Substitutions in a minibinder against a Pseudomonadota thioredoxin domain-containing protein

The surface covered by this 64-residue minibinder was formed by two helical stretches and a neighbouring loop of the target, a thioredoxin domain-containing protein from Pseudomonadota. Every structure and every statement about binding here came from computational prediction, not from measurement.

Target sequence: MALMYTPDEKQNLKAPHFENLLGTDGEKYNLQKVQKESGFLVMFICNHCPYVKGIMDRLPQTMEKLQKMGFGVIAINSNDAIEYEEDNFDNMVTFAKNNKFTFPYVVDEKNIVADQYEAICTPDFFLFNADGNLEYRGRLDSSGKNPASEETVPELLNAAQEIAIGGSFSGKQIPSMGCSIKRSHSDSD

Starting binder sequence: QVEIPEIEFESFTDLAAFLIELALNGNFEEFEAYLEAYAGNFEDFDEATYQALLAFLERRRRRR

Structure prediction before any mutation:
């Protein structure tokens, strides 16, 4: 397992466009469908990474809170599903259903979207304001892959509230830690 | 003069998220009632966020 940390410095990023990404609900998604009044979250996850599974007890609830605060939410699986069959589409459908996702979970074939976002690991969270500018890139909360407690600081949710209220986030972002995105090796024609 | 159901908020953060939802749905009288009733109840209360919420309410309440 290759362990990765996202950058600790805020970067200036306008959300890269994407289109025609197949979701577990059979629908196709583009960036415009995810944009909402307060902004939007693009997250990179997979079905079996311990760092994704370790936050699943609270990730869907946090996303519902973001959605209620006017954020769009989309989850993207960029892993090579040929070599890593647990990340194939059928398993994505099962994962979204079992965890009761209220947001799209889509396939990024050949790492195209992950490369445009410079995503590093799963989970990797990119929280954008209404203008499509990145305001927070960091972990879900202070518990990481461990169970939440009363001492858990919901860092992503706090950033989302600040963005929803005022359009930006000025605090410190704390790196997310996770498994490297499993890249496709096939080339292409 | 608006009656509000009693809700158990675990933190000021949870209250703030609920208030944002109320404002997005146009429920401004409930926003004010919950903020007044509950804002002082939390150890994680933050005056800057409180003032930002009031400004946010004012912006949403105004029509153009």
């Amino acid at each position: 397992m290759a362990l990765m940390y996202t950058p600790d410095e805020k970067q200036n990023l306008k959300a890269p466009h994407f289109e025609n990404l197949l979701g577990t609900d059979g629908e196709k998604y583009n960036l415009q469908k995810v944009q909402k009044e307060s902004g939007f979250l693009v997250m990179f996850i997979c079905n079996h990474c311990p760092y994704v599974k370790g936050i699943m007890d609270r990730l869907p609830q946090t996303m519902e809170k973001l959605q209620k605060m006017g954020f769009g939410v989309i989850a993207i699986n960029s892993n090579d599903a040929i070599e890593y069959e647990e990340d194939n589409f059928d398993n994505m459908v099962t994962f979204a259903k079992n965890n009761k996702f209220t947001f799209p979970y889509v396939v990024d074939e050949k790492n195209i979207v992950a490369d445009q976002y410079e995503a590093i690991c799963t989970p990797d969270f990119f929280l954008f304001n209404a203008d499509g500018n990145l305001e927070y890139r960091g972990r879900l909360d202070s518990s990481g892959k461990n169970p939440a407690s009363e001492e858990t600081v919901p860092e992503l949710l706090n950033a989302a509230q600040e963005i929803a209220i005022g359009g930006s986030f000025s605090g410190k972002q704390i790196p997310s830690m996770g498994c490297s995105i499993k890249r496709s090796h096939s080339d292409s024609d | 003069q608006v009656e509000i159901p009693e809700i158990e908020f675990e933190s000021f953060t949870d209250l703030a998220a609920f208030l944002i939802e109320l404002a997005l749905n146009g429920n401004f009288e409930e926003f004010e009632a919950y903020l007044e009733a509950y804002a002082g109840n939390f150890e994680d209360f933050d005056e800057a966020t409180y003032q930002a919420l009031l400004a946010f309410l004012e912006r949403r309440r105004r029509r153009r």

One target helix presented Lys65, Lys68 and Met69, the other presented Leu157, Asn158, Gln161, Ala164 and Ile165, and the loop contributed Glu37. The binder met this surface with its first and third helices. Each mutant was made from the baseline, meaning the best design up to that point, and was compared with it. Substitutions always refer to the binder.

1. The p.Glu21Lys mutant was a poorer predicted binder than the baseline. Glu21, in the first helix, had rested against target Lys68, whereas with lysine there the complex could not be modelled reliably. Reversing the charge probably set two positive side chains against each other where a negative one had been well suited. Glu21 was kept.

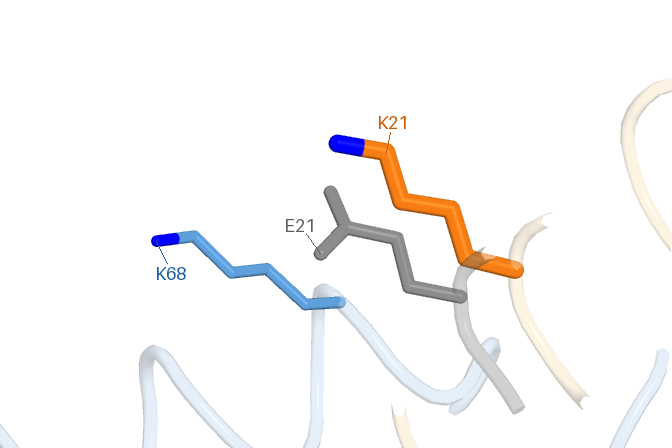
Binder p.Glu21Lys beside target Lys68, with the old side chain in gray, the new one in orange and the target residue in blue. These views use one predicted model apiece and draw its polar contacts as dashes; the text goes by what most predictions agree on, which may be fewer bonds.

2. Combining p.Leu19Met + p.Arg60Ala gave a poorer predicted binder. Leu19, in the first helix, had made no consistent contact with the target, while Arg60, in the third, had formed a salt bridge with target Glu37. The mutant had no dependable binding position. Alanine has neither the reach nor the charge for that bridge, making its loss the more obvious explanation, although an effect of Met19 could not be excluded. Neither change was adopted.

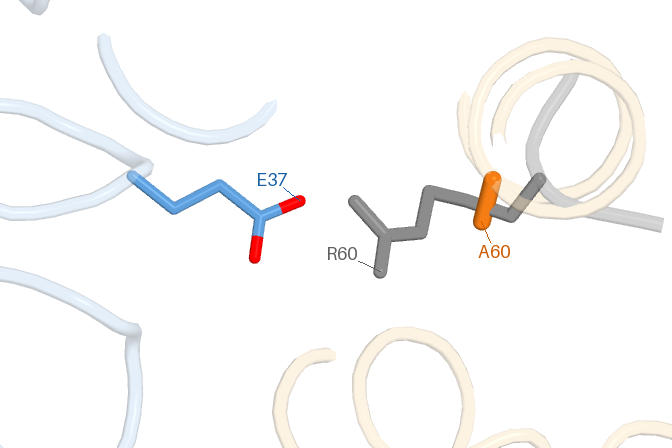
Binder p.Arg60Ala near target Glu37, with the mutant laid onto the baseline pose.

3. With p.Leu53Ala + p.Arg60Lys, the design was a poorer predicted binder. In the baseline's third helix, Leu53 had lain against target Ile165 and Arg60 had paired with target Glu37; the mutant's placement was uncertain. Alanine removed most of a hydrophobic side chain, and lysine, though still positive, is shorter than arginine and lacks its broad hydrogen-bonding head. Either could have been responsible, and both were discarded.

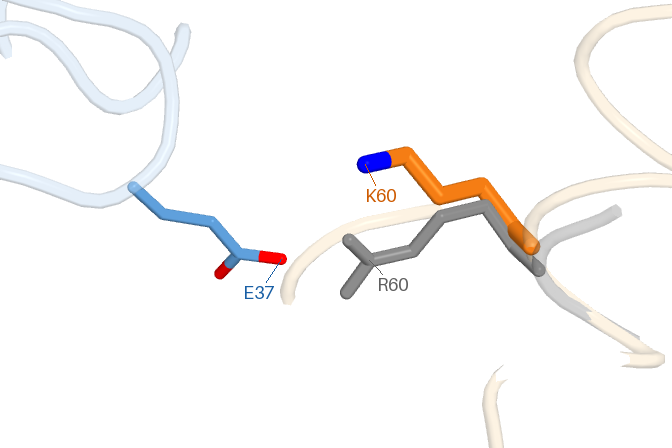
Binder p.Arg60Lys and target Glu37, with the mutant superimposed on the baseline pose.

4. A poorer predicted binder resulted from p.Glu21Asp + p.Phe56Leu. Glu21 had contacted target Lys68, and Phe56, in the third helix, had covered target Ile165. No trustworthy arrangement emerged for the mutant. Both substitutions preserved the general chemistry while shrinking the side chain, so reach or bulk may have mattered at one or both sites. Aspartate is also less favorable in a helix than glutamate. The baseline stood.

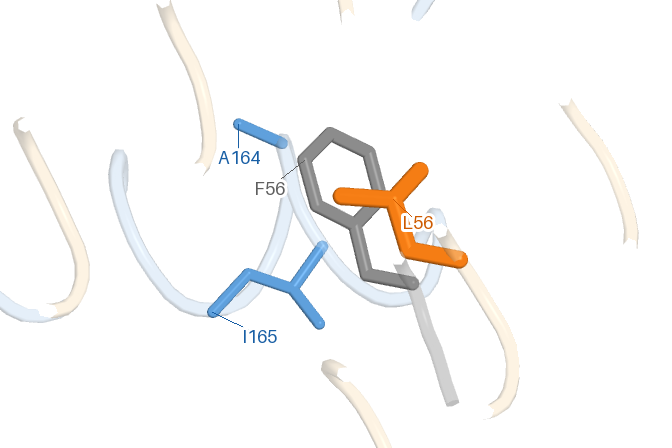
Binder p.Phe56Leu next to target Ala164 and Ile165.

5. The p.Arg59Lys mutant was about as good a predicted binder as the baseline. Arg59, in the third helix, had donated a hydrogen bond to the backbone of target Ile165, and Lys59 made no lasting target contact. That bond therefore seemed to contribute little, at least when a long, positive side chain remained. With nothing gained, Arg59 was retained.

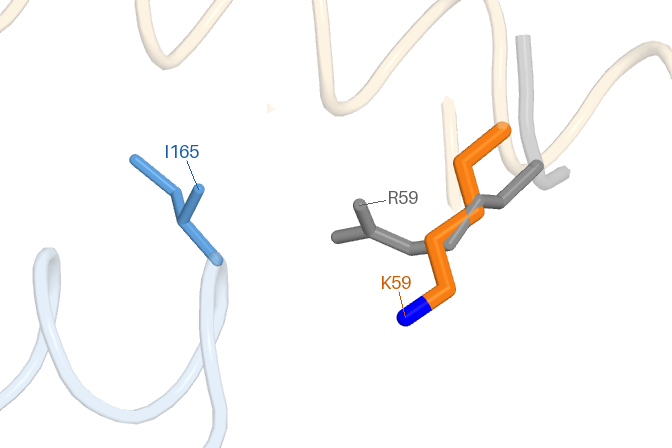
Binder p.Arg59Lys alongside target Ile165.

6. Introducing p.Ala16Gln + p.Glu21Lys produced a poorer predicted binder. Ala16, in the first helix, had only grazed target Gln161, and Glu21 had lain along target Lys68. The mutant could not be placed with confidence. Since Lys21 had already been unfavorable alone, the result said little about Gln16 except that it did not rescue the charge reversal. The pair was dropped.

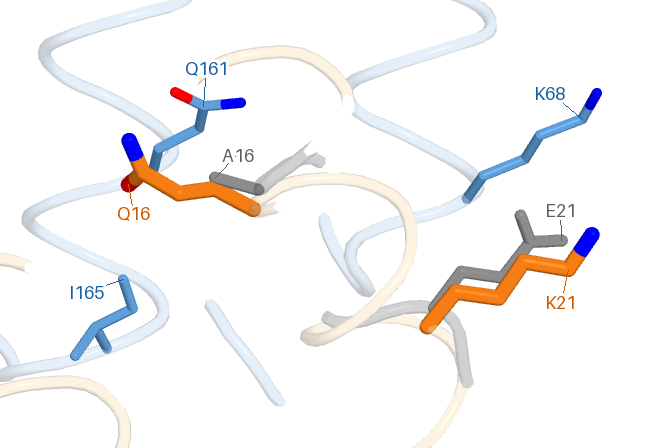
Binder p.Ala16Gln + p.Glu21Lys with target Lys68, Gln161 and Ile165.

7. The double mutant p.Ala52Met + p.Phe56Glu was a poorer predicted binder. Both positions were in the third helix near target Ile165, which Ala52 had brushed and Phe56 had packed against. The prediction settled on no clear binding mode afterwards. Glutamate likely put a charge against a nonpolar side chain that was better served by an aromatic ring, though the larger Met52 might also have crowded the site. Neither was carried forward.

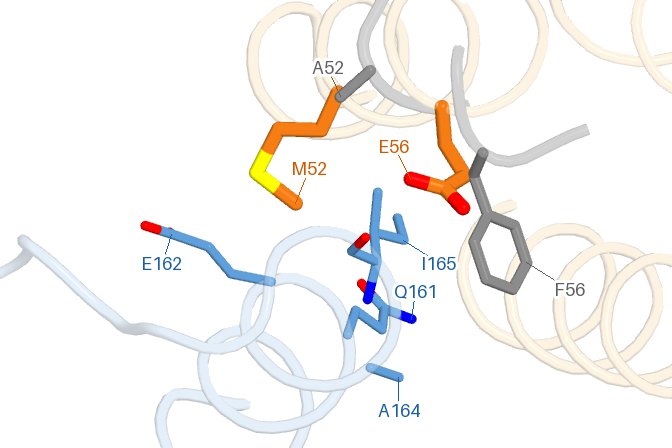
Binder p.Ala52Met + p.Phe56Glu near target Gln161, Glu162, Ala164 and Ile165.

8. On its own, p.Arg60Tyr made the design a poorer predicted binder. The baseline's salt bridge from Arg60 to target Glu37 gave way to a complex of uncertain geometry. Tyrosine is large and can form hydrogen bonds, but it carries no positive charge. Together with the alanine and lysine mutants, this suggested that arginine's combination of charge and reach suited the acidic loop, although only tyrosine was tested alone. Arg60 stayed.

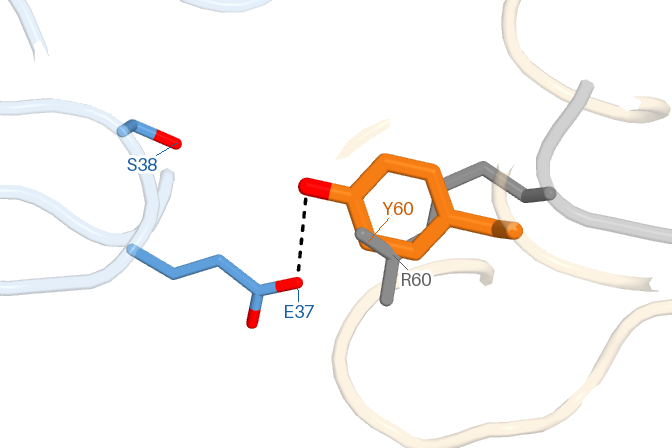
Binder p.Arg60Tyr facing target Glu37 and Ser38.

9. The single substitution p.Ile20Thr yielded a poorer predicted binder. Ile20, in the first helix, had sat among target Met69, Gln161, Ala164 and Ile165, spanning both helical stretches. With threonine, no reliable docking was found. Threonine keeps the branched shape but is smaller and carries a hydroxyl, so it probably underfilled this largely hydrophobic site and brought a polar group into it. Ile20 was kept.

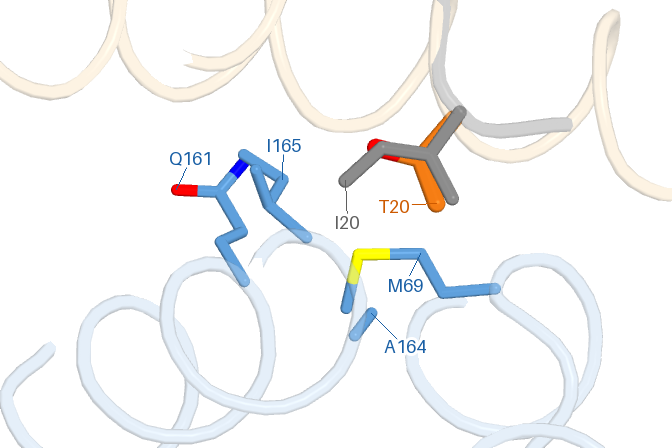
Binder p.Ile20Thr among target Met69, Gln161, Ala164 and Ile165, with the mutant laid onto the baseline pose.

10. The p.Thr13Asn + p.Ala16Met mutant was a far better predicted binder. Thr13, in the first helix, had touched target Leu157 and hydrogen-bonded to target Asn158 and, through a backbone interaction, Gln161. Asn13 kept the Leu157 contact, bonded to both polar residues and also packed against Gln161. Where Ala16 had hardly reached Gln161, Met16 lay across Gln161 and Ile165. Elsewhere, binder Leu24 gained contact with target Glu37, while binder Ile20 lost Gln161 and binder Leu53 lost Ile165. An amide matched to the target's amides and a flexible nonpolar chain filling spare room were both plausible gains, but their shares could not be separated. This mutant became the baseline.

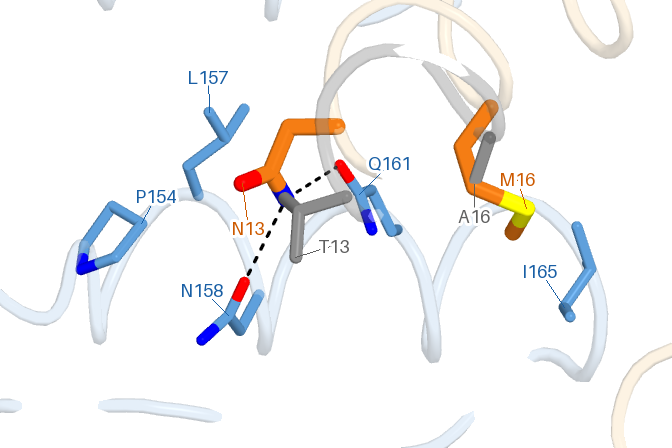
Binder p.Thr13Asn + p.Ala16Met against target Pro154, Leu157, Asn158, Gln161 and Ile165.

11. Adding p.Ile20Asp + p.Arg59Asn gave a far poorer predicted binder. Ile20 had been nestled against target Met69, Ala164 and Ile165, and Arg59 had bonded to the Ile165 backbone. The mutant lacked a credible bound arrangement. Burying aspartate among nonpolar residues would be costly, and the earlier threonine and lysine results pointed to position 20 as the more sensitive site, although Asn59 was never tested alone. Both were rejected.

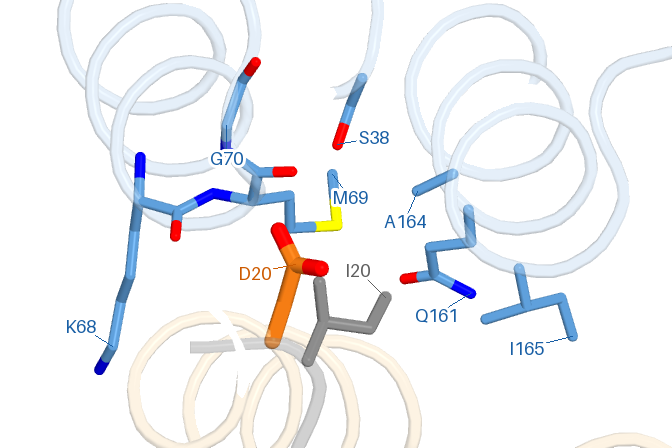
Binder p.Ile20Asp overlaid on the baseline pose, with surrounding target residues including Met69, Gln161, Ala164 and Ile165.

12. With p.Asn27Lys, the design was a better predicted binder. Position 27 lay in the loop after the first helix, and neither asparagine nor lysine made a persistent contact with the target. The contacts thus did not explain the gain; an effect on the loop's shape or on the binder's strongly negative net charge was possible. Lys27 was carried into the new baseline.

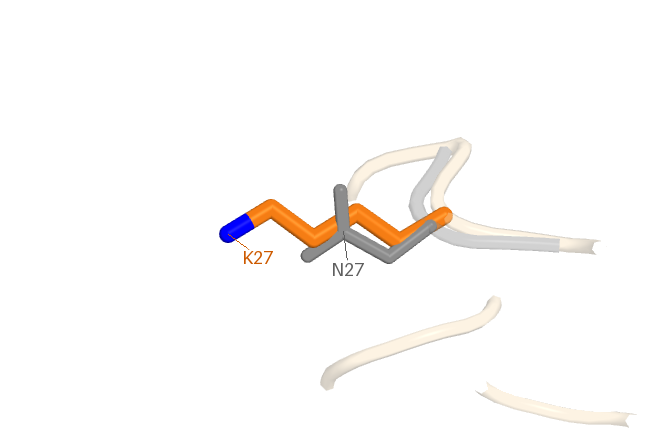
Binder p.Asn27Lys, with no target residue close enough to be drawn.

13. A far poorer predicted binder came from p.Asn13Thr + p.Leu24Arg. Asn13 had engaged target Leu157, Asn158 and Gln161, while Leu24, further along the first helix, had rested on target Glu37 and Met69. The mutant's position on the target was unresolved. Arginine might seem a natural partner for Glu37, but it also brought a bulky charged group next to Met69 and near Lys68. Because position 13 reverted at the same time, the loss could not be assigned to either substitution. The baseline was unchanged.

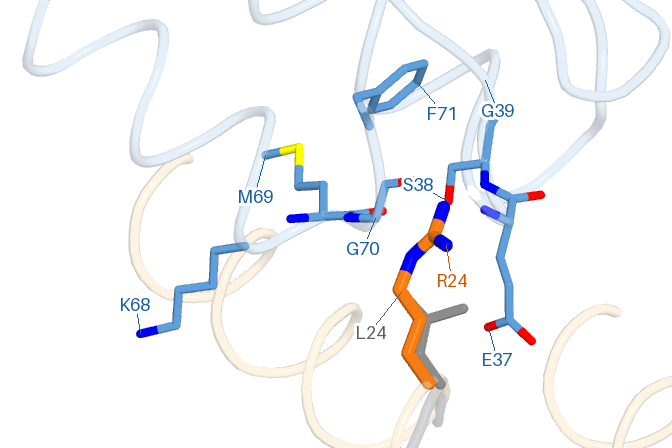
Binder p.Leu24Arg, laid onto the baseline pose, near target residues including Glu37, Lys68 and Met69.

14. The pair p.Ala17Val + p.Glu29Asp made a better predicted binder. Ala17, in the first helix, had contacted target Lys68 and Met69, and Val17 reached Lys65 as well. Position 29, in the second helix, had no stable target contact before or after. The slightly larger valine plausibly fitted more snugly against methionine and the nonpolar stems of the lysines, though Asp29 may have contributed indirectly. The gain came despite the loss of a salt bridge that binder Glu21 had made with target Lys68 in the baseline. Both substitutions were kept.

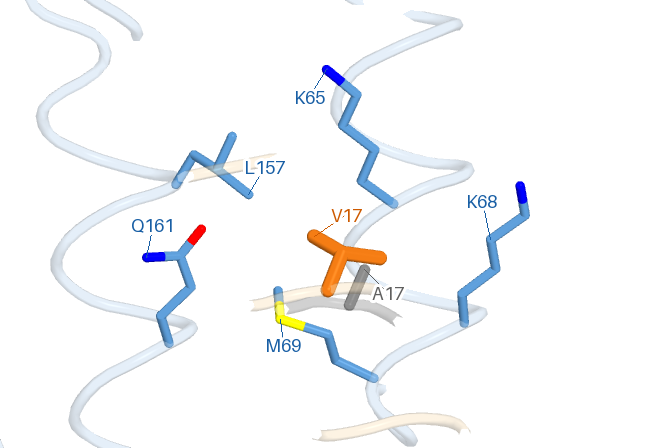
Binder p.Ala17Val with target Lys65, Lys68, Met69, Leu157 and Gln161.

15. The p.Leu53Val + p.Phe56Trp mutant was a far poorer predicted binder. Leu53 and Phe56 had both packed against target Ile165 in this baseline. Val53 scarcely reached it, whereas Trp56 kept that contact and added a hydrogen bond to the backbone of target Ala164. Meanwhile, binder Ile20 lost contact with target Ala164, and binder Leu24 with target Glu37. The larger ring, the shorter valine or both may have shifted the binder enough to loosen the first helix, outweighing the new bond. Neither was adopted.

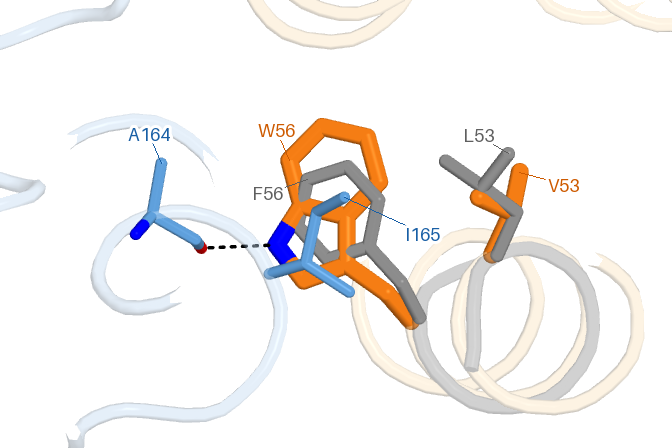
Binder p.Leu53Val + p.Phe56Trp beside target Ala164 and Ile165.

The best design overall was mutant 14, which carried p.Thr13Asn + p.Ala16Met + p.Ala17Val + p.Asn27Lys + p.Glu29Asp. It was a far better predicted binder than the starting design, and its interface was modelled with confidence.

Final binder sequence: QVEIPEIEFESFNDLMVFLIELALNGKFDEFEAYLEAYAGNFEDFDEATYQALLAFLERRRRRR

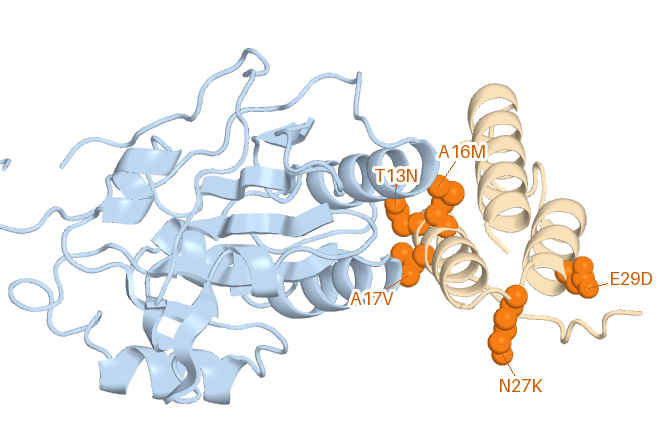
The whole final complex, with the target in pale blue, the binder in pale orange and the side chains that differ from the start as orange spheres.

For this target, the predictions favored a hydrophobic centre over target Met69, Ala164 and Ile165, supplied by binder Ile20 and flanked by Leu24, Leu53 and Phe56. The better designs added an amide at binder position 13 for target Asn158 and Gln161, a long nonpolar chain at 16 over Gln161, and a small branched one at 17 against Lys65, Lys68 and Met69, though each arrived with a partner substitution. Around the rim, the favored design matched charges: binder Asp14 with target Lys65, binder Glu21 beside target Lys68, and binder Arg60 and Arg63 with target Glu37. Position 59 tolerated lysine, and Lys27 helped without a direct contact. The predictions argued most clearly against a smaller, polar residue at 20, a positive charge at 21 and replacing the arginine at 60. With less certainty, they also disfavored a charge at 24 or 56, a shorter side chain at 53 and resizing the phenylalanine at 56.